# Side-chain changes in a minibinder against a fungal M43 peptidase

The target was the peptidase M43 pregnancy-associated plasma-A domain-containing protein from Agaricineae.

Target sequence: MQLRNLAVALLVAAPAALAQRACGTSISASQIKLAEADFQANKVSVSAAKAFAPIEVYFHVIQGGSTLALGNVPDSQIQAQIDVLNEDYSASGRTFVLKNITRTTNSNWFKSVGPSTSLQTTMKNTLRVGGAATLNIYSVGFQSGSGSGLLGYATFPSSYKSAPKDDGVVILYSSLPGGSTTNYNFGQTATHEVGHWAGLYHTFQGGCSGTGDSVSDTPPEASAASGCPTGRDTCSGGGVDPIHNYMDYSYDSCMTEFTAGQITRMNSQLATYRSI

Starting minibinder: SYAGRFKVLKFIKNPENLRALRKAVLEEVGLDPSELDDYTLKIMIKAFARVYYRKHPNGSISEFIKSFLKFLKDLAKKGKFDEEEFYKELFKFQ

A model of the two together, with the target as the first chain:
Amino acid sequence: MQLRNLAVALLVAAPAALAQRACGTSISASQIKLAEADFQANKVSVSAAKAFAPIEVYFHVIQGGSTLALGNVPDSQIQAQIDVLNEDYSASGRTFVLKNITRTTNSNWFKSVGPSTSLQTTMKNTLRVGGAATLNIYSVGFQSGSGSGLLGYATFPSSYKSAPKDDGVVILYSSLPGGSTTNYNFGQTATHEVGHWAGLYHTFQGGCSGTGDSVSDTPPEASAASGCPTGRDTCSGGGVDPIHNYMDYSYDSCMTEFTAGQITRMNSQLATYRSI
Amino acid sequence: SYAGRFKVLKFIKNPENLRALRKAVLEEVGLDPSELDDYTLKIMIKAFARVYYRKHPNGSISEFIKSFLKFLKDLAKKGKFDEEEFYKELFKFQ
């Protein structure tokens, strides 16, 4: 009964695909209005000739134990994630360099860190390194609480000054390149969340009306895309939905671009709020 | 681990290389030039490279191109060549 039972258990253990990308980054319409007013009032112009220093990255592994299934991702997967960021942001002229990896065994943080939790506040207060220019990425398990089932979440540049310890990116450990989260394991979760850290909203922000995501060359989109729905067009005018944009909710292999307008916006946001 | 993928992406940043690859795709697959623009081709190359180099981490650019052309050729044999069918087939490879 031993070998047949083991084989059946192994076949049943295949990871299930998520129905849609689940990002915990949100901002209300009224908060966007205030943030955009502040941005316009303080906006720093970025010279076309500007050479950017690499963004220094501190990667914080939160693990529930010593195995990969408990979040103990190897250094090679972390370096692969930095390589993915360098590829995906190459059109922006921004580059990333891994400065250090920390490893913390904390089962409660691994399972239950999420947006607006006291656990994420304690984790970030304990681990965050550097100032406004430094990117801190935390890998967690998202297994319970308000973060349950998320792929990631991040903070915006405009929030740094009022909450500097909160600043950073939190991602699911199994979304790293080569991870076990089917359709979301080529590293584009980090690309998406770093997009928020660099000042971008979701492509579906504001639906079909208003200023949308505050970028003129992203077609309007009524709701988040799921999978890779080629030809989806949810708003009259403006063209097909931007399902290949890193700031949509498409599968990793479907997301391949930032627009020129998004690049202009992220470079100005970084200059304005992070002095880089 | 992803070094070959980055070599392919650097390769297609050169417009002459992209043009040569586009020509090879049109000829090998049997497409009219109006059926494949540069934007769609770049999207397909980026998406395919992610899947290809997971399976073949040390694949050369030449081996990548051969595999990409075979994939598109097999796709075209199904009677439809469009982006939707490309992604349907690609996701089976993941």

Nothing here rests on a binding measurement, as every structure and every effect was predicted.

## 1. Y2F, L9I and I43L

The variant combining Y2F, L9I and I43L was predicted to bind far more weakly than the starting design, which remained the running best. Originally, Y2 in binder helix 1 lay against target A80 and P177, L9 against target E87, and I43 in helix 3 against target H244. The variant could not be placed reliably on the target, so the loss could not be traced to any one of these conservative changes.

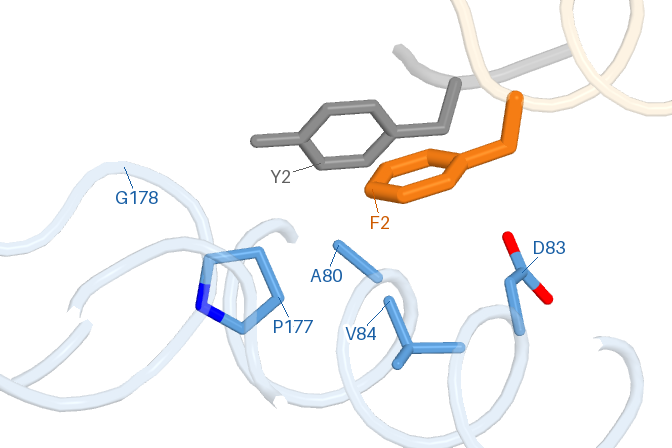
Y2F near target A80, V84 and P177, with the old side chain gray, the new one orange and target residues blue. The close-ups each come from a single predicted structure, whose polar contacts are dashed; a bond that most other predictions lack is treated as absent in the text.

## 2. F6K and R54V

With F6K and R54V, predicted binding was much weaker. Binder F6 had rested on target D83 and E87, while R54 in helix 3 had hydrogen-bonded to target N185 and leaned on F186. No dependable complex emerged. Losing the aromatic ring, the arginine's reach and hydrogen bonds, or both may have been responsible.

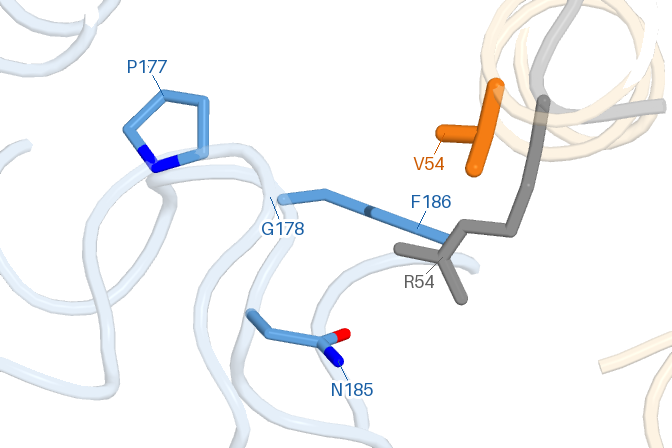
R54V beside target N185 and F186.

## 3. V51P

V51P was computed to be strongly unfavorable. The binder's valine had only grazed target F186, yet the variant had no convincing binding mode. Proline lacks the amide hydrogen needed within a helix, so it probably distorted helix 3, which carried much of the interface.

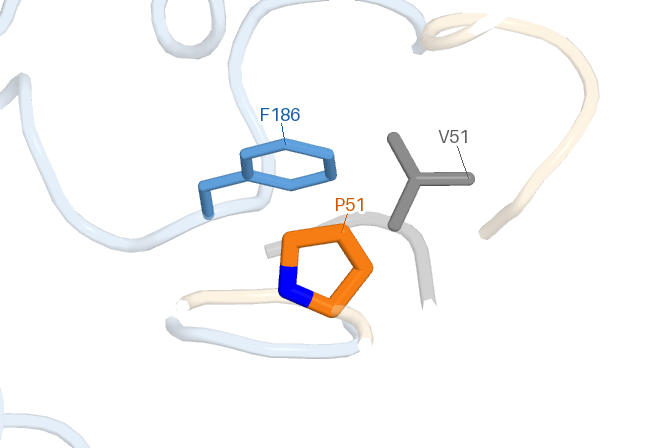
V51P beside target F186.

## 4. R50K

The R50K variant was predicted to bind more tightly and became the running best. From binder helix 3, the arginine had formed a salt bridge with target D88, contacted F186 and Q188, and hydrogen-bonded to the backbone of D252, S253 and M255. Lysine kept the F186 contact and the bonds to D252 and M255, and added a hydrogen bond to Q188.

The salt bridge and the S253 backbone bond disappeared, as did a bond from binder Q94 to target S253. The smaller cationic group may have fitted this polar site well enough to outweigh those losses.

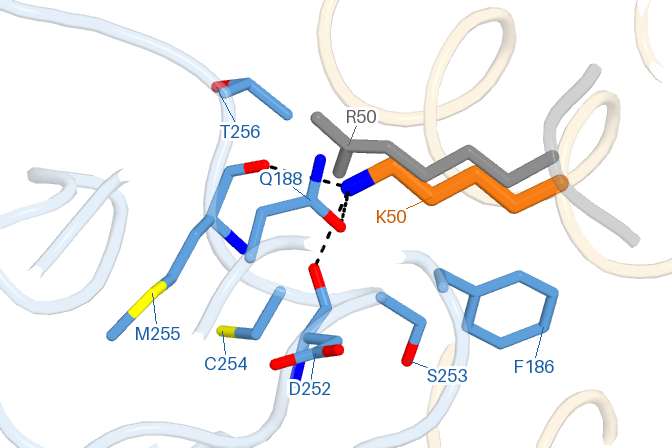
R50K among target F186, Q188, D252, S253 and M255.

## 5. E84A

E84A, in binder helix 5, was predicted to be beneficial and was carried forward. Glutamate and alanine both merely brushed target T230, so the contacts did not explain the gain. Alanine's preference for helices, or the removal of a charge from an acidic stretch of the binder, may have helped.

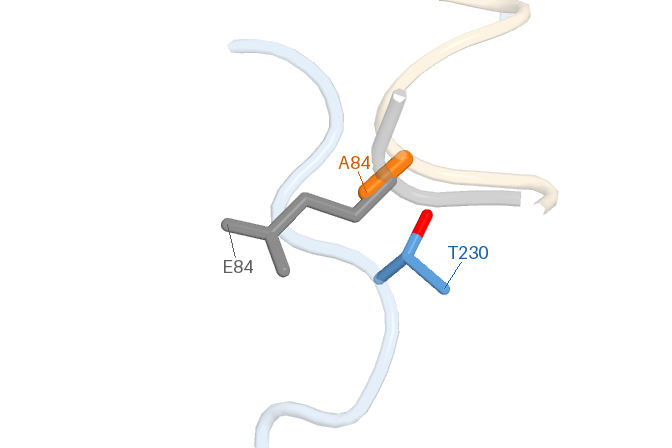
E84A beside target T230.

## 6. K50E

Predicted binding became far weaker with K50E, and lysine was retained. Binder K50 had lain against target F186 and donated hydrogen bonds to Q188 and the backbone of D252 and M255, whereas the variant yielded no trustworthy placement. A carboxylate cannot donate such bonds and was probably repelled by the backbone carbonyls and nearby target D88.

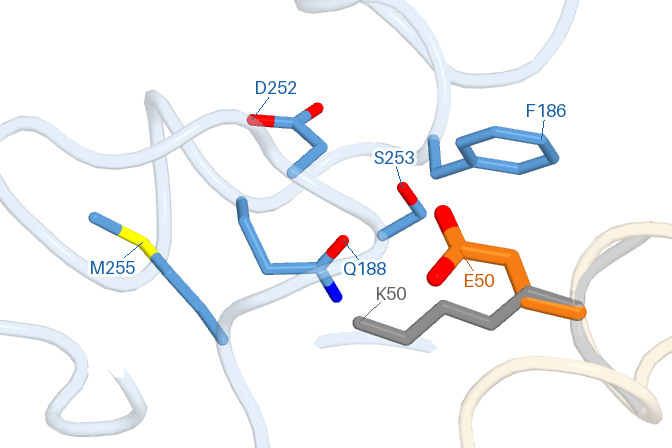
K50E, with the variant laid onto the earlier design's pose, near target F186, Q188, D252 and M255.

## 7. Y87F

Y87F was computed to be favorable and entered the running best. Both rings reached from binder helix 5 to target C228, H244 and C254, and the only contact lost was between binder I43 and target T256. The tyrosine hydroxyl had made no hydrogen bond to the target, so removing it plausibly lowered the cost of burying the ring.

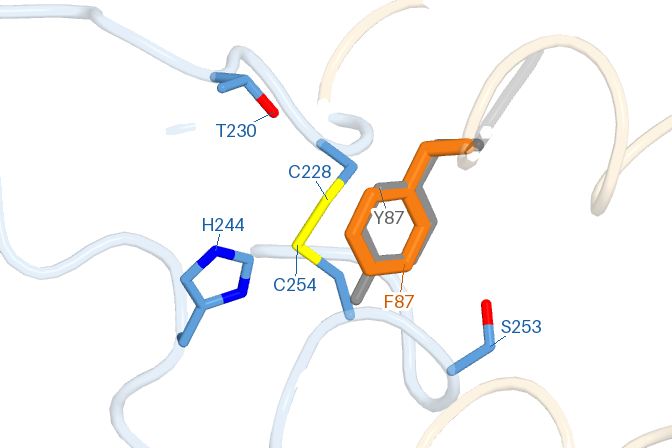
Y87F against target C228, H244 and C254.

## 8. K13R, R54M and F91D

Together, K13R, R54M and F91D were predicted to be neutral and were not kept. Binder K13 had skimmed target S90, whereas R13 formed a salt bridge with target E87. Binder R5 gave up its own bridge to E87 for a bond to the target F186 backbone, and binder F6 gained contact with target V84.

Binder M54 lay against target G178, N185 and F186 without the arginine's hydrogen bonds. In helix 5, D91 replaced the ring's packing on target C228 and Y251 with glancing contacts to N183 and Y251. Gains and losses may have cancelled.

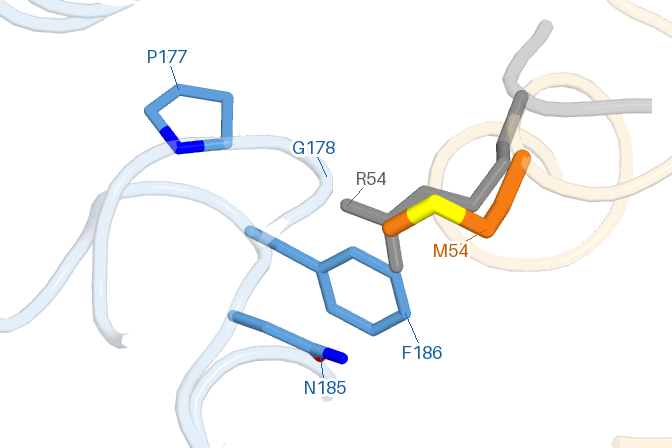
R54M near target G178, N185 and F186.

## 9. R5K and F87V

The pair R5K and F87V was predicted to be severely deleterious. Binder R5 had formed a salt bridge with target E87, and binder F87 had covered target C228, H244 and C254. The variant's position on the target was uncertain. Valine may have been too small for that patch, or lysine too short for the bridge, but the two changes were not separated.

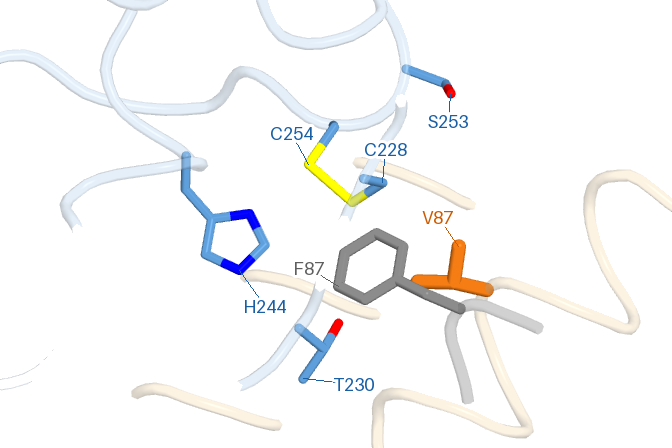
F87V near target C228, H244 and C254.

## 10. L9N

L9N left predicted binding essentially unchanged, and the running best kept leucine. Asparagine preserved the packing on target E87 and added a hydrogen bond to it, while binder R5 gained one to the target F186 backbone. The new bonds perhaps only repaid the cost of displacing water.

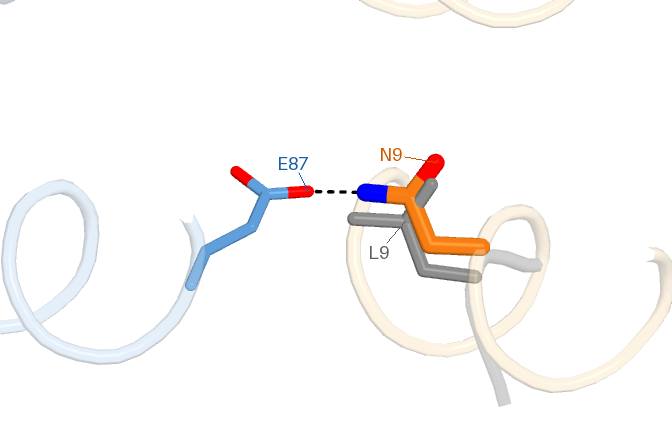
L9N beside target E87.

## 11. Y2F and G59A

A variant carrying Y2F and G59A was predicted to bind about as tightly as the running best and was set aside. Binder Y2 had touched target A80, V84 and P177, but F2 found no lasting partner, suggesting that this packing contributed little. Binder position 59, in a loop, made no consistent target contact with either residue.

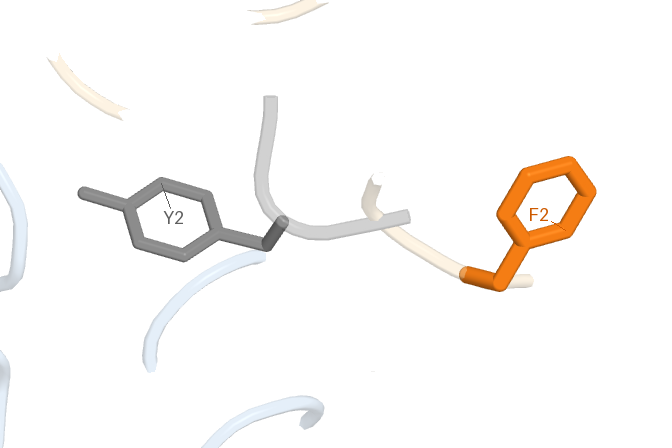
Y2F, with the old binder laid onto the new pose and no target residue close enough to be drawn.

## 12. Y2F, A47S and A49F

When Y2F was combined with A47S and A49F, predicted binding was stronger, and all three were carried forward. Binder F2 again lost the tyrosine's contacts. In helix 3, S47 turned a marginal contact with target S253 into a hydrogen bond to its backbone, and F49 just reached target E87, which alanine had not.

Binder Q94 also gained packing on target F186, while binder R54 lost its packing and side-chain bond with target N185. Given variant 11, the helix 3 changes were the likelier source of the gain, although neither was tested alone.

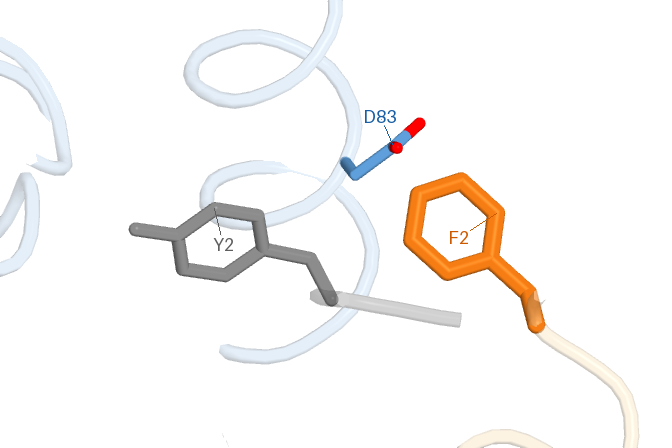
Y2F near target D83, with the old binder laid onto the new pose.

## 13. F6M and I65F

F6M and I65F were jointly computed to be favorable, giving a new running best. Binder F6 had by then no persistent target contact, whereas M6 settled against target E87. Binder F2 now met target N86 and E87, and R5 gained a salt bridge with target D83, although K50 lost its bond to the target D252 backbone.

Flexible methionine may have let helix 1 seat more closely. Position 65 in binder helix 4 engaged the target neither before nor after, but could have acted through the fold.

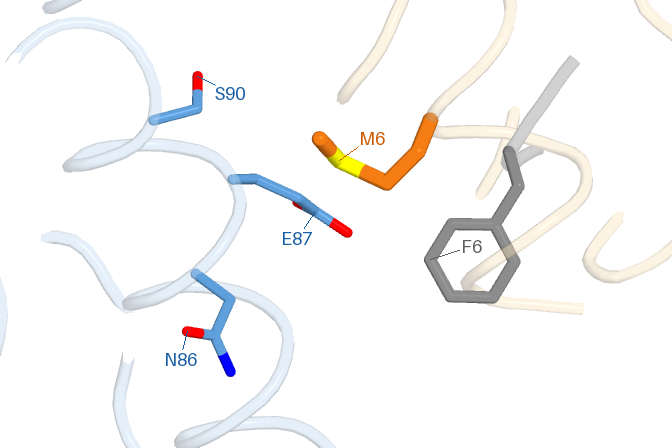
F6M near target N86, E87 and S90.

## 14. E85L

The predicted effect of E85L was neutral, and it was not adopted. Neither side chain at this position in binder helix 5 held a contact with the target, which probably explained the indifference to charge.

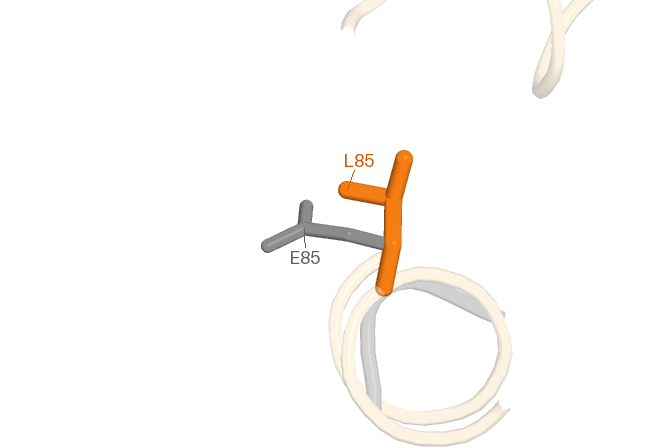
E85L, with no target residue near enough to be drawn.

## 15. L75V

With L75V, predicted binding stayed about the same, so leucine remained. Neither residue engaged the target from binder helix 4. A hydrogen bond between binder E83 and target T230 was lost at no evident cost.

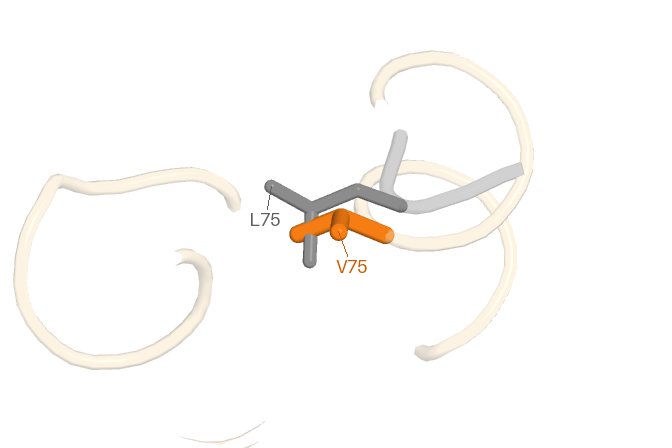
L75V, with no target residue within drawing range.

## 16. R5Q

The R5Q variant was predicted to bind more weakly and was discarded. Binder R5 had bridged to target D83 and E87, whereas glutamine made no stable contact, and binder F2 and M6 also lost their packing. New interactions from binder K13 to target E87 and S90, and from binder K50 to target Q188, did not compensate. The arginine's charge seemingly held the start of helix 1 against this acidic surface.

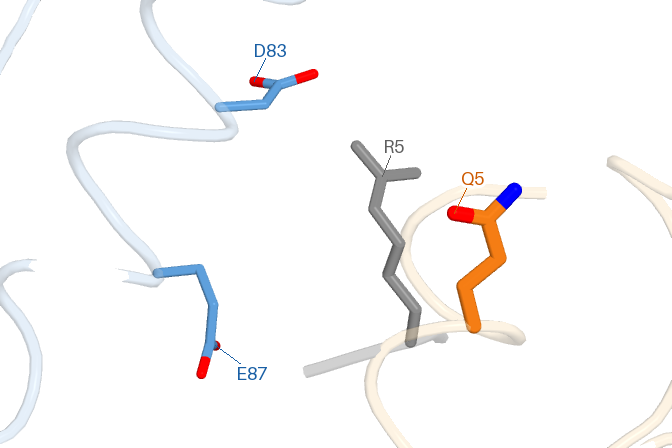
R5Q beside target D83 and E87.

## 17. E83L

E83L was predicted to be deleterious, leaving the running best unchanged. Binder E83 had hydrogen-bonded to target T230 and H244, and leucine preserved only the packing on T230. Binder K50 gained interactions with target D88 and Y246, while binder R54 exchanged its bond to the target N185 backbone for contact with P177. Because the T230 bond had seemed dispensable in variant 15, the bond to H244 may have mattered more.

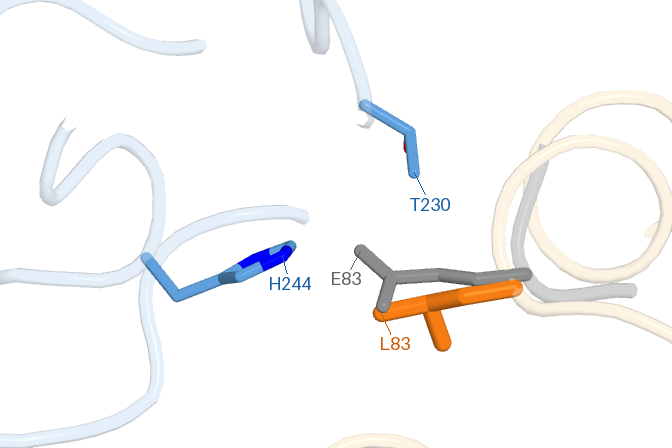
E83L beside target T230 and H244.

## The final design and the target's preferences

Variant 13 was the best overall and was predicted to bind far more tightly than the starting design, through a confidently modelled interface. It carried Y2F, F6M, A47S, A49F, R50K, I65F, E84A and Y87F.

Final sequence: SFAGRMKVLKFIKNPENLRALRKAVLEEVGLDPSELDDYTLKIMIKSFFKVYYRKHPNGSISEFFKSFLKFLKDLAKKGKFDEAEFFKELFKFQ

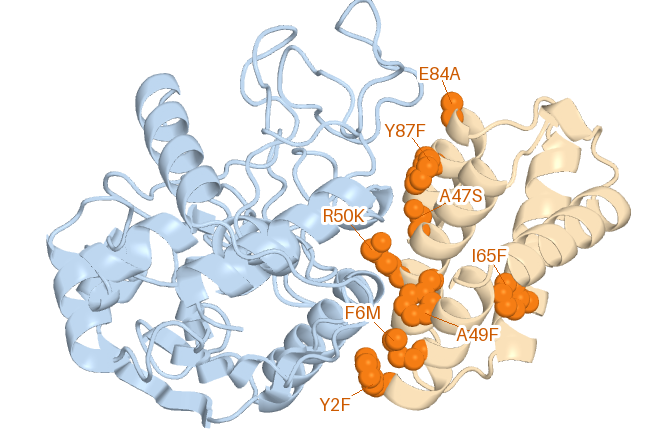
The final complex, with the target pale blue, the binder pale orange and side chains that differ from the start as orange spheres.

In binder helix 3, the predictions favored a cationic hydrogen-bond donor at position 50, preferably lysine, facing target F186, Q188 and the M255 backbone. Around it, binder K46, S47 and R54 bonded to the target backbone at T256, S253 and N185, respectively, while binder Y39 engaged target E257 and binder I43 met target H244.

In helix 5, they favored phenylalanine at 87 against target C228, H244 and C254, hydrogen-bonding glutamate at 83, and alanine at 84. Binder F91 extended the aromatic packing to target Y251. In helix 1, they favored arginine at 5 opposite target D83 and E87, flanked by nonpolar F2 and M6, both of which arrived alongside other changes. Binder positions 9, 75 and 85 tolerated the single changes tried.

The predictions argued against an acid at binder position 50, proline within helix 3, and removal of the charged groups at 5 or 83. Less certainly, since the evidence came from combined changes, they also discouraged shrinking the ring at 87.